# Reading a nanobody interface on a ferroxidase

The target is a ferroxidase, or possibly one domain of it: MPNFSEETLVNTLNEILEAELSGVVRYTHYSLMIAGPHRIPLVEFMKAQAVESLDHAQQVGEILTGFGGHPSTKIATVEETYEHGIGKILQESVDHERHAIGLYQNLLSLVEGHSVFLEEFSRNQISTEEQHQLELQKMLRDFG

The starting binder is a nanobody (VHH): EVQLVESGGGLVQAGGSLRLSCVASGITISGRFMAWYRQPPGNERDWVATIVGGRTLYADSVKGRFTVSRDNAKNTLYLQMNSLEPEDTATYYCWDLATEIWGQGTLVTVSS

Backbone model:
Amino acid sequence: MPNFSEETLVNTLNEILEAELSGVVRYTHYSLMIAGPHRIPLVEFMKAQAVESLDHAQQVGEILTGFGGHPSTKIATVEETYEHGIGKILQESVDHERHAIGLYQNLLSLVEGHSVFLEEFSRNQISTEEQHQLELQKMLRDFG
Amino acid sequence: EVQLVESGGGLVQAGGSLRLSCVASGITISGRFMAWYRQPPGNERDWVATIVGGRTLYADSVKGRFTVSRDNAKNTLYLQMNSLEPEDTATYYCWDLATEIWGQGTLVTVSS
Repeated sequence: MPNFSEETLVNTLNEILEAELSGVVRYTHYSLMIAGPHRIPLVEFMKAQAVESLDHAQQVGEILTGFGGHPSTKIATVEETYEHGIGKILQESVDHERHAIGLYQNLLSLVEGHSVFLEEFSRNQISTEEQHQLELQKMLRDFG
Repeated sequence: EVQLVESGGGLVQAGGSLRLSCVASGITISGRFMAWYRQPPGNERDWVATIVGGRTLYADSVKGRFTVSRDNAKNTLYLQMNSLEPEDTATYYCWDLATEIWGQGTLVTVSS
């Protein structure tokens, strides 16, 4: 029995959109907090993460509007921790990416068996986010 | 003890190419967040390129001309510099994020 409906699909995609938009805010914030000339490479890395989050938000938004859905203007919560240490920033980034992976996994569970396109999209996004999480986890382990 | 040792610098004509090496000891470079910087004479160190995992990032001034890569078997980071310009004249440094260790640098001079 499929649990798939267009209303449920649009709601699931909007939850992802809100999380990806929160990634734009999160990574932009991190890029602004990092100081010192020797930290410039990390600033550029965080800027790149923000741009990628925006690109993912746009991809998800295009899909949900293609189903006649209204794209959310909300952003998922970005908790202000005032943690400035690179290790803390990396841990917060890992946690964010883990949350995003979970949301894309929910999408895959919803659409599996019903749409080749949505299955392919979901798997590609999970793969991308898992690679990001691995990068961040390696960086975190190198600190610690 | 962690050490980064750069080599491969020298004098080259504008339009030419050089490949810089950074040999690491005390750490395994595979997957690590590492970068190249350069310090033009009389100026501050400027970021050039970053490598982490399978991703690379470049300063706008070198994008399309420089390529960062690594050889995990040799524990060595590379910077391939093509289409060199006199403005690329600088001491080039290898840097590791987690340890914040710098190499001692290798001088690149690009003549007109």

The site is largely helical. Target P41, L42, F45, M139 and F143 offer nonpolar surface, with H38 on a nearby loop and polar or charged residues such as Q49, E52, E135 and D142 alongside. Residues are numbered sequentially along each chain, with no antibody numbering scheme.

All structures and outcomes here come from a prediction model and may differ from real binding. Each round makes substitutions in the incumbent, the best binder so far, and is compared with it.

## Round 1

What does R55->A/L57->F in CDR2 do?

Result: The variant is predicted to bind far worse. In the incumbent, R55 hydrogen-bonds to target Q49 and forms salt bridges with target E52 and E135, while L57 rests on target F45. Alanine cannot make those polar bonds and phenylalanine needs more room, but the variant cannot be placed reliably, and either change could be responsible.

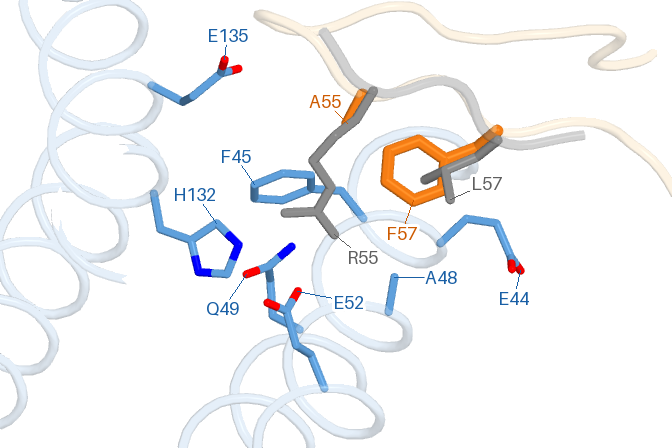
Binder R55->A/L57->F near target F45, Q49, E52 and E135, with old side chains gray, new ones orange and target residues blue. Here and below, any dashes link polar atoms that lie close in one sampled model; a bond that most other predictions lack is treated as absent in the text.

## Round 2

How does F33->W in CDR1 fare?

Result: It is predicted to destabilize the complex greatly. Binder F33 sits among target P41, L42, F45 and M139, a nonpolar patch well suited to a phenyl ring. With tryptophan, no dependable binding arrangement emerges, perhaps because the larger ring does not fit.

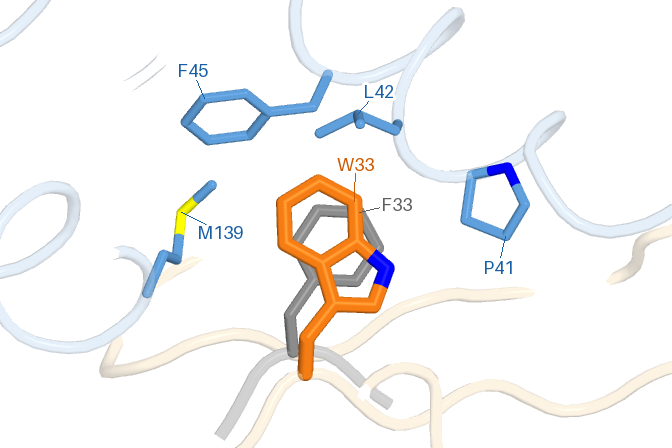
Binder F33->W with target P41, L42, F45 and M139.

## Round 3

What follows from R55->I in CDR2?

Result: Binding is predicted to be impaired. Isoleucine gives up arginine's hydrogen bond and salt bridges and only grazes target F45, Q49 and H132. A short hydrocarbon side chain seems to offer little to this polar, acidic part of the site.

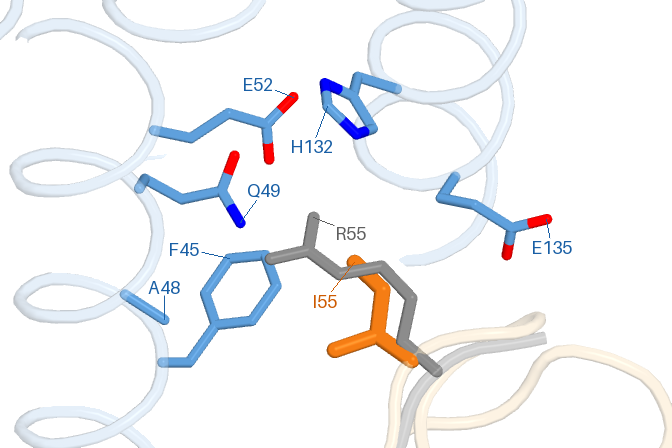
Binder R55->I with target F45, Q49, E52, H132 and E135.

## Round 4

What happens with R32->H/A98->W, in CDR1 and CDR3?

Result: The pair is predicted to be highly damaging. Binder R32 forms a salt bridge with target D142, and A98 lies against target D142 and F143. A mostly neutral histidine may lose the charge pairing, and tryptophan may crowd the same spot. The variant's position is too uncertain to tell.

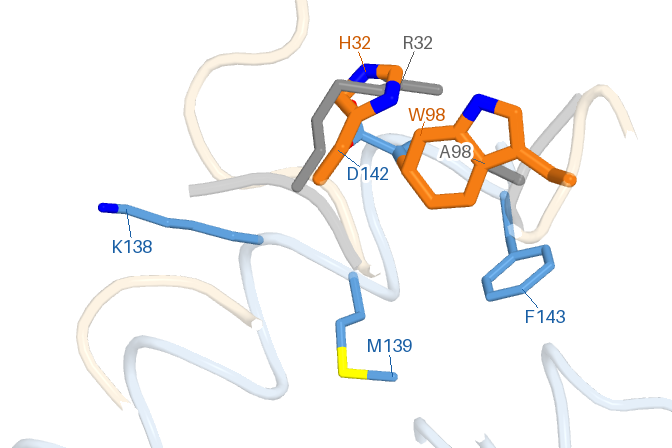
Binder R32->H/A98->W with target K138, M139, D142 and F143.

## Round 5

What is the effect of L97->W in CDR3?

Result: This substitution is predicted to improve binding, and the variant becomes the incumbent. Leucine reaches only target F143, whereas tryptophan also meets target I86, L90 and M139. Covering more nonpolar surface apparently outweighs small losses elsewhere: binder R32 fits less closely against target D142, A35 eases away from target P41, and Y37 loses its hydrogen bond to the target H38 backbone.

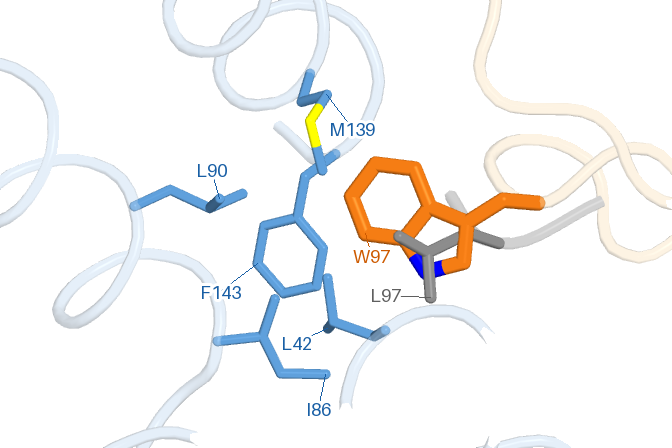
Binder L97->W with target L42, I86, L90, M139 and F143.

## Round 6

How does S30->E/V52->I, in CDR1 and CDR2, compare?

Result: Predicted binding is much worse. Binder S30 has a backbone hydrogen bond to target K138, but glutamate makes no lasting contact. I52 touches target F45 and M139, as valine does. Binder W97 trades target L90 for L42, while F33 loses target F45 and W47 loses target P41. This round alone cannot separate the two substitutions.

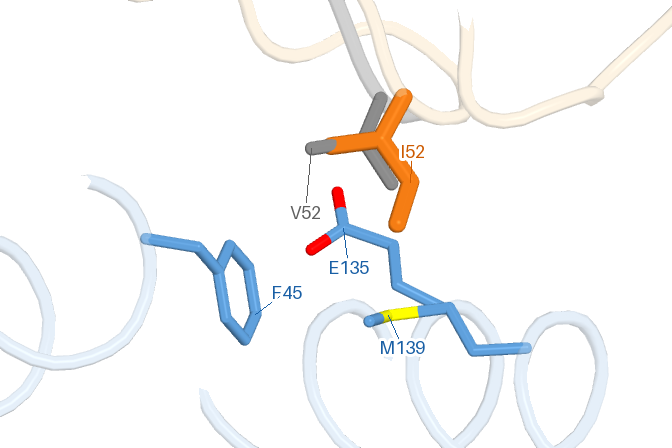
Binder V52->I with target F45, E135 and M139.

## Round 7

What does V52->I do by itself?

Result: Alone, it is also predicted to impair binding severely. Isoleucine keeps valine's partners, yet binder F33 again loses target F45 and W97 loses target L90. The extra carbon probably disturbs a tight fit shared with neighboring side chains. This substitution is enough to account for round 6, leaving the effect of S30->E unknown.

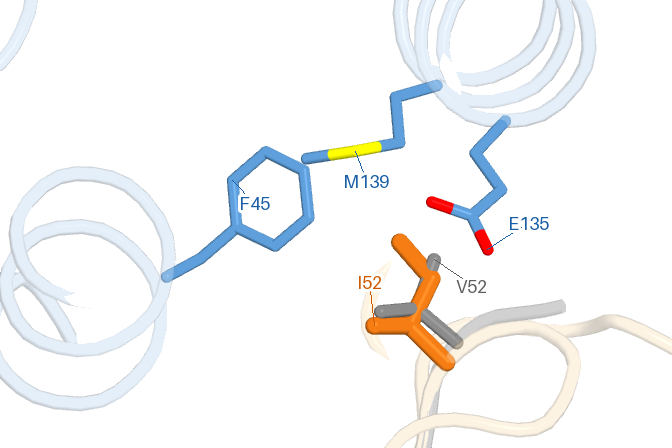
Binder V52->I, made alone, with target F45, E135 and M139.

## Round 8

What comes of R55->H/L57->Y in CDR2?

Result: The complex is predicted to be strongly destabilized, and the model finds no convincing placement. The incumbent's R55 bonds to target Q49, E52, H132 and E135, and L57 lies along target E44, F45 and A48. As in round 1, a shorter residue at 55 accompanies an aromatic ring at 57, so their effects remain entangled.

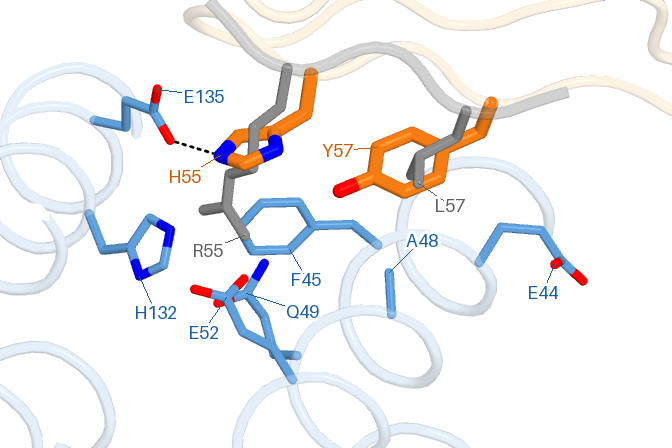
Binder R55->H/L57->Y with target E44, F45, A48, Q49, E52, H132 and E135.

## Round 9

What happens when CDR2 takes G53->L/G54->R?

Result: The pair is predicted to be advantageous, and both substitutions carry forward. The glycines only brush target E135. L53 now lies against target L134 and E135, while R54 has no consistent partner. Binder R55 shifts its close contact from target H132 to E135. Leucine's added surface is a plausible cause, though arginine's charge or a less flexible loop could contribute.

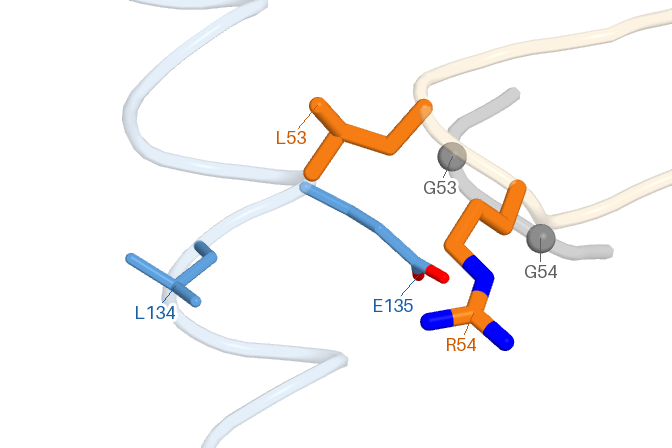
Binder G53->L/G54->R with target L134 and E135.

## Round 10

How does F33->K/W95->N, in CDR1 and CDR3, fare?

Result: It is predicted to bind much worse, with no trustworthy bound structure. Binder F33 loses the ring that covers the target's nonpolar patch, and W95 the ring that lies against target H38 and P41. Lysine and asparagine are probably poor replacements on these surfaces, although neither is tested alone.

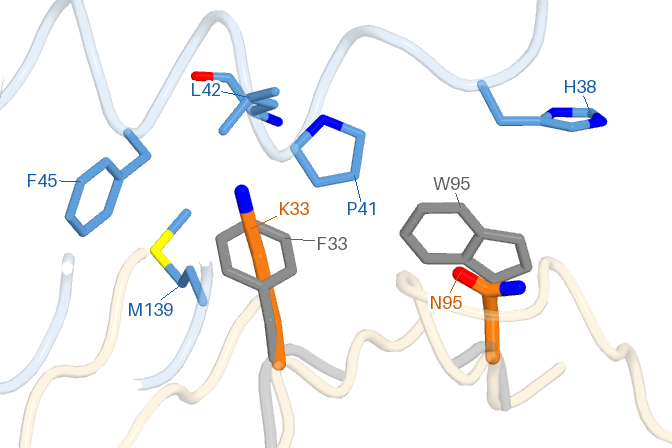
Binder F33->K/W95->N laid onto the earlier design's pose, with target H38, P41, L42, F45 and M139.

## Round 11

What is the effect of R55->T in CDR2?

Result: The substitution is predicted to impair binding. Threonine touches target F45 and hydrogen-bonds to target E135, including through backbone, while binder L57 moves from target A48 toward E44. The new bonds apparently do not make up for arginine's salt bridges and its bond to target Q49.

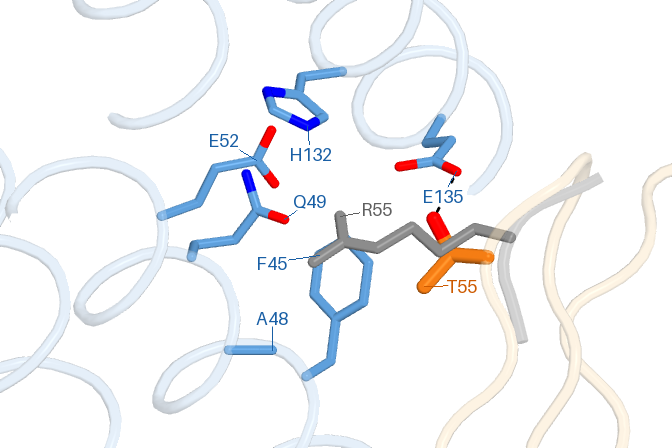
Binder R55->T with target F45, Q49, E52, H132 and E135.

## Round 12

What does G31->L/T50->V, in CDR1 and CDR2, do?

Result: Together they are predicted to be very damaging. L31 skims target K138, just as glycine does. V50 presses on target P41, and binder R55 and W97 gain contacts, but W47 loses target P41 and F33 loses target F45. The loosening resembles round 6 and may matter more than the gains, though it cannot be assigned to either substitution.

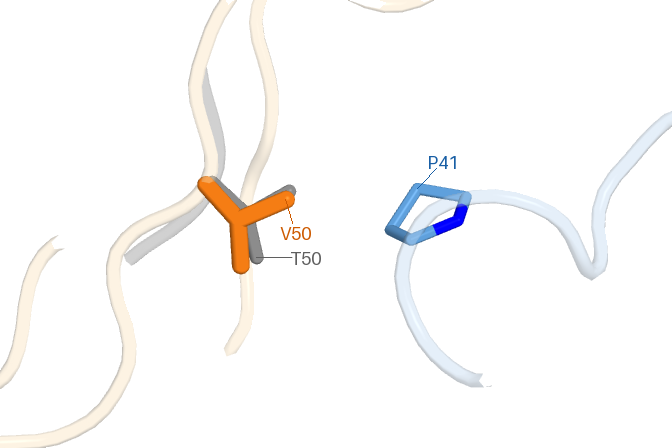
Binder T50->V with target P41.

## Round 13

What follows from S30->T/F33->Y in CDR1?

Result: The variant is predicted to bind far worse and cannot be positioned with confidence. Binder S30 is only marginally in contact with target K138, whereas tyrosine at 33 would bring a hydroxyl to the target's nonpolar patch. Together with rounds 2 and 10, this suggests a need for phenylalanine's size and nonpolar character, although S30->T may share responsibility.

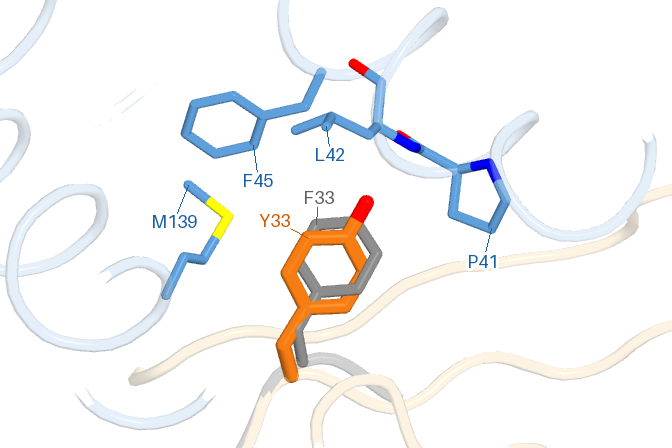
Binder F33->Y with target P41, L42, F45 and M139.

## Round 14

How does A35->V/R55->T, in CDR1 and CDR2, compare?

Result: The pair is predicted to stabilize the complex, and both substitutions join the incumbent. V35 sits against target P41, which alanine hardly reaches. T55 makes the same contacts as in round 11, but now binder R54 forms a salt bridge with target E52 and touches target Q131, and L53 gains a backbone hydrogen bond to target E135. Binder W95 loses target P41, and W97 loses target L90.

Since R55->T alone is predicted to bind worse against the same incumbent, adding A35->V makes the difference. It may settle the binder so that R54 takes over part of R55's role. Valine is never tested without T55.

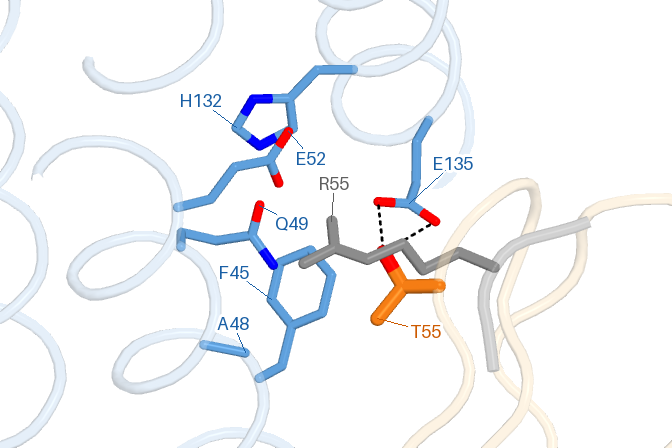
Binder R55->T with target F45, Q49, E52, H132 and E135.

## Round 15

What happens with R54->S/W97->F, in CDR2 and CDR3?

Result: Binding is predicted to be greatly impaired. Serine loses the salt bridge to target E52 and only lightly meets target Q131 and E135. Phenylalanine keeps target L42 and F143 but no longer reaches I86 or M139. Binder L53, T55 and L57 also lose contacts. Either smaller side chain could explain the decline.

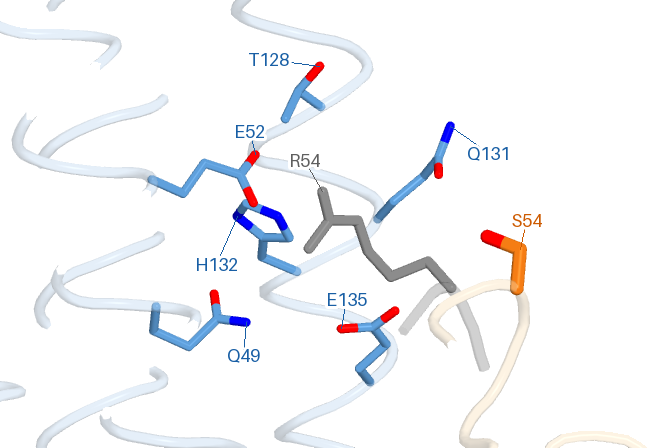
Binder R54->S with target E52, Q131, H132 and E135.

## Round 16

What does T55->H in CDR2 do?

Result: It is predicted to destabilize the complex substantially. Histidine keeps threonine's partners and adds hydrogen bonds to target Q49 and E52. However, binder R32 loses target D142, salt bridge included, and V52 loses target M139. Accommodating the ring may shift the binder, so that local gains come at a greater cost elsewhere.

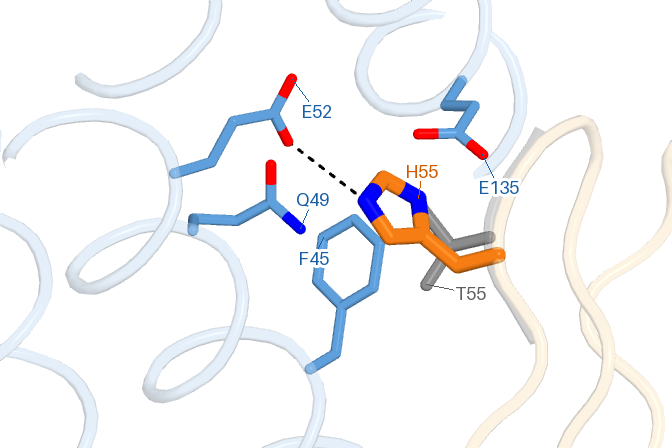
Binder T55->H with target F45, Q49, E52 and E135.

## The final design and what the target wants

The best design comes from round 14 and carries A35->V/G53->L/G54->R/T55 in place of R55, together with L97->W. It is predicted to bind far better than the start, with a confidently modelled interface.

Final sequence: EVQLVESGGGLVQAGGSLRLSCVASGITISGRFMVWYRQPPGNERDWVATIVLRTTLYADSVKGRFTVSRDNAKNTLYLQMNSLEPEDTATYYCWDWATEIWGQGTLVTVSS

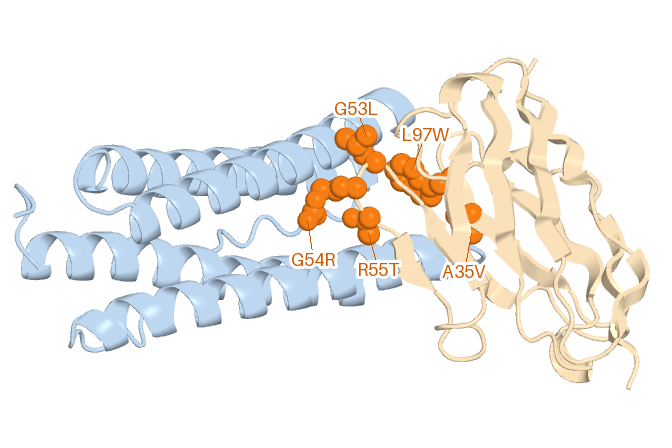
The final complex, with the target pale blue, the binder pale orange and side chains that differ from the start as orange spheres.

The predictions favor a closely fitted nonpolar center. Binder F33 covers target P41, L42, F45 and M139, with the compact V52 beside it and V35 against target P41. Position 97 has room for tryptophan, which reaches target L42, I86, M139 and F143. Binder Y37, W47, W95 and W102 supply aromatic contacts around target H38 and P41, and L57 lies along target F45, though none of these is varied alone.

At the acidic edges, the predictions favor arginine: binder R32 for target D142, and R54 or R55 for target E52. In the final CDR2, L53 rests on target L134, and residues 53 to 55 hydrogen-bond to target E135. Threonine at 55 is favored only in the design that also has V35, where R54 supplies the salt bridge.

The substitutions most clearly disfavored are tryptophan at binder position 33, isoleucine at 52, and isoleucine or histidine at 55. Aromatic rings at 57 and tryptophan at 98 are also suspect, but appear only in pairs. Above all, the predictions favor new contacts that leave F33 seated on target F45 and keep the charged edges paired.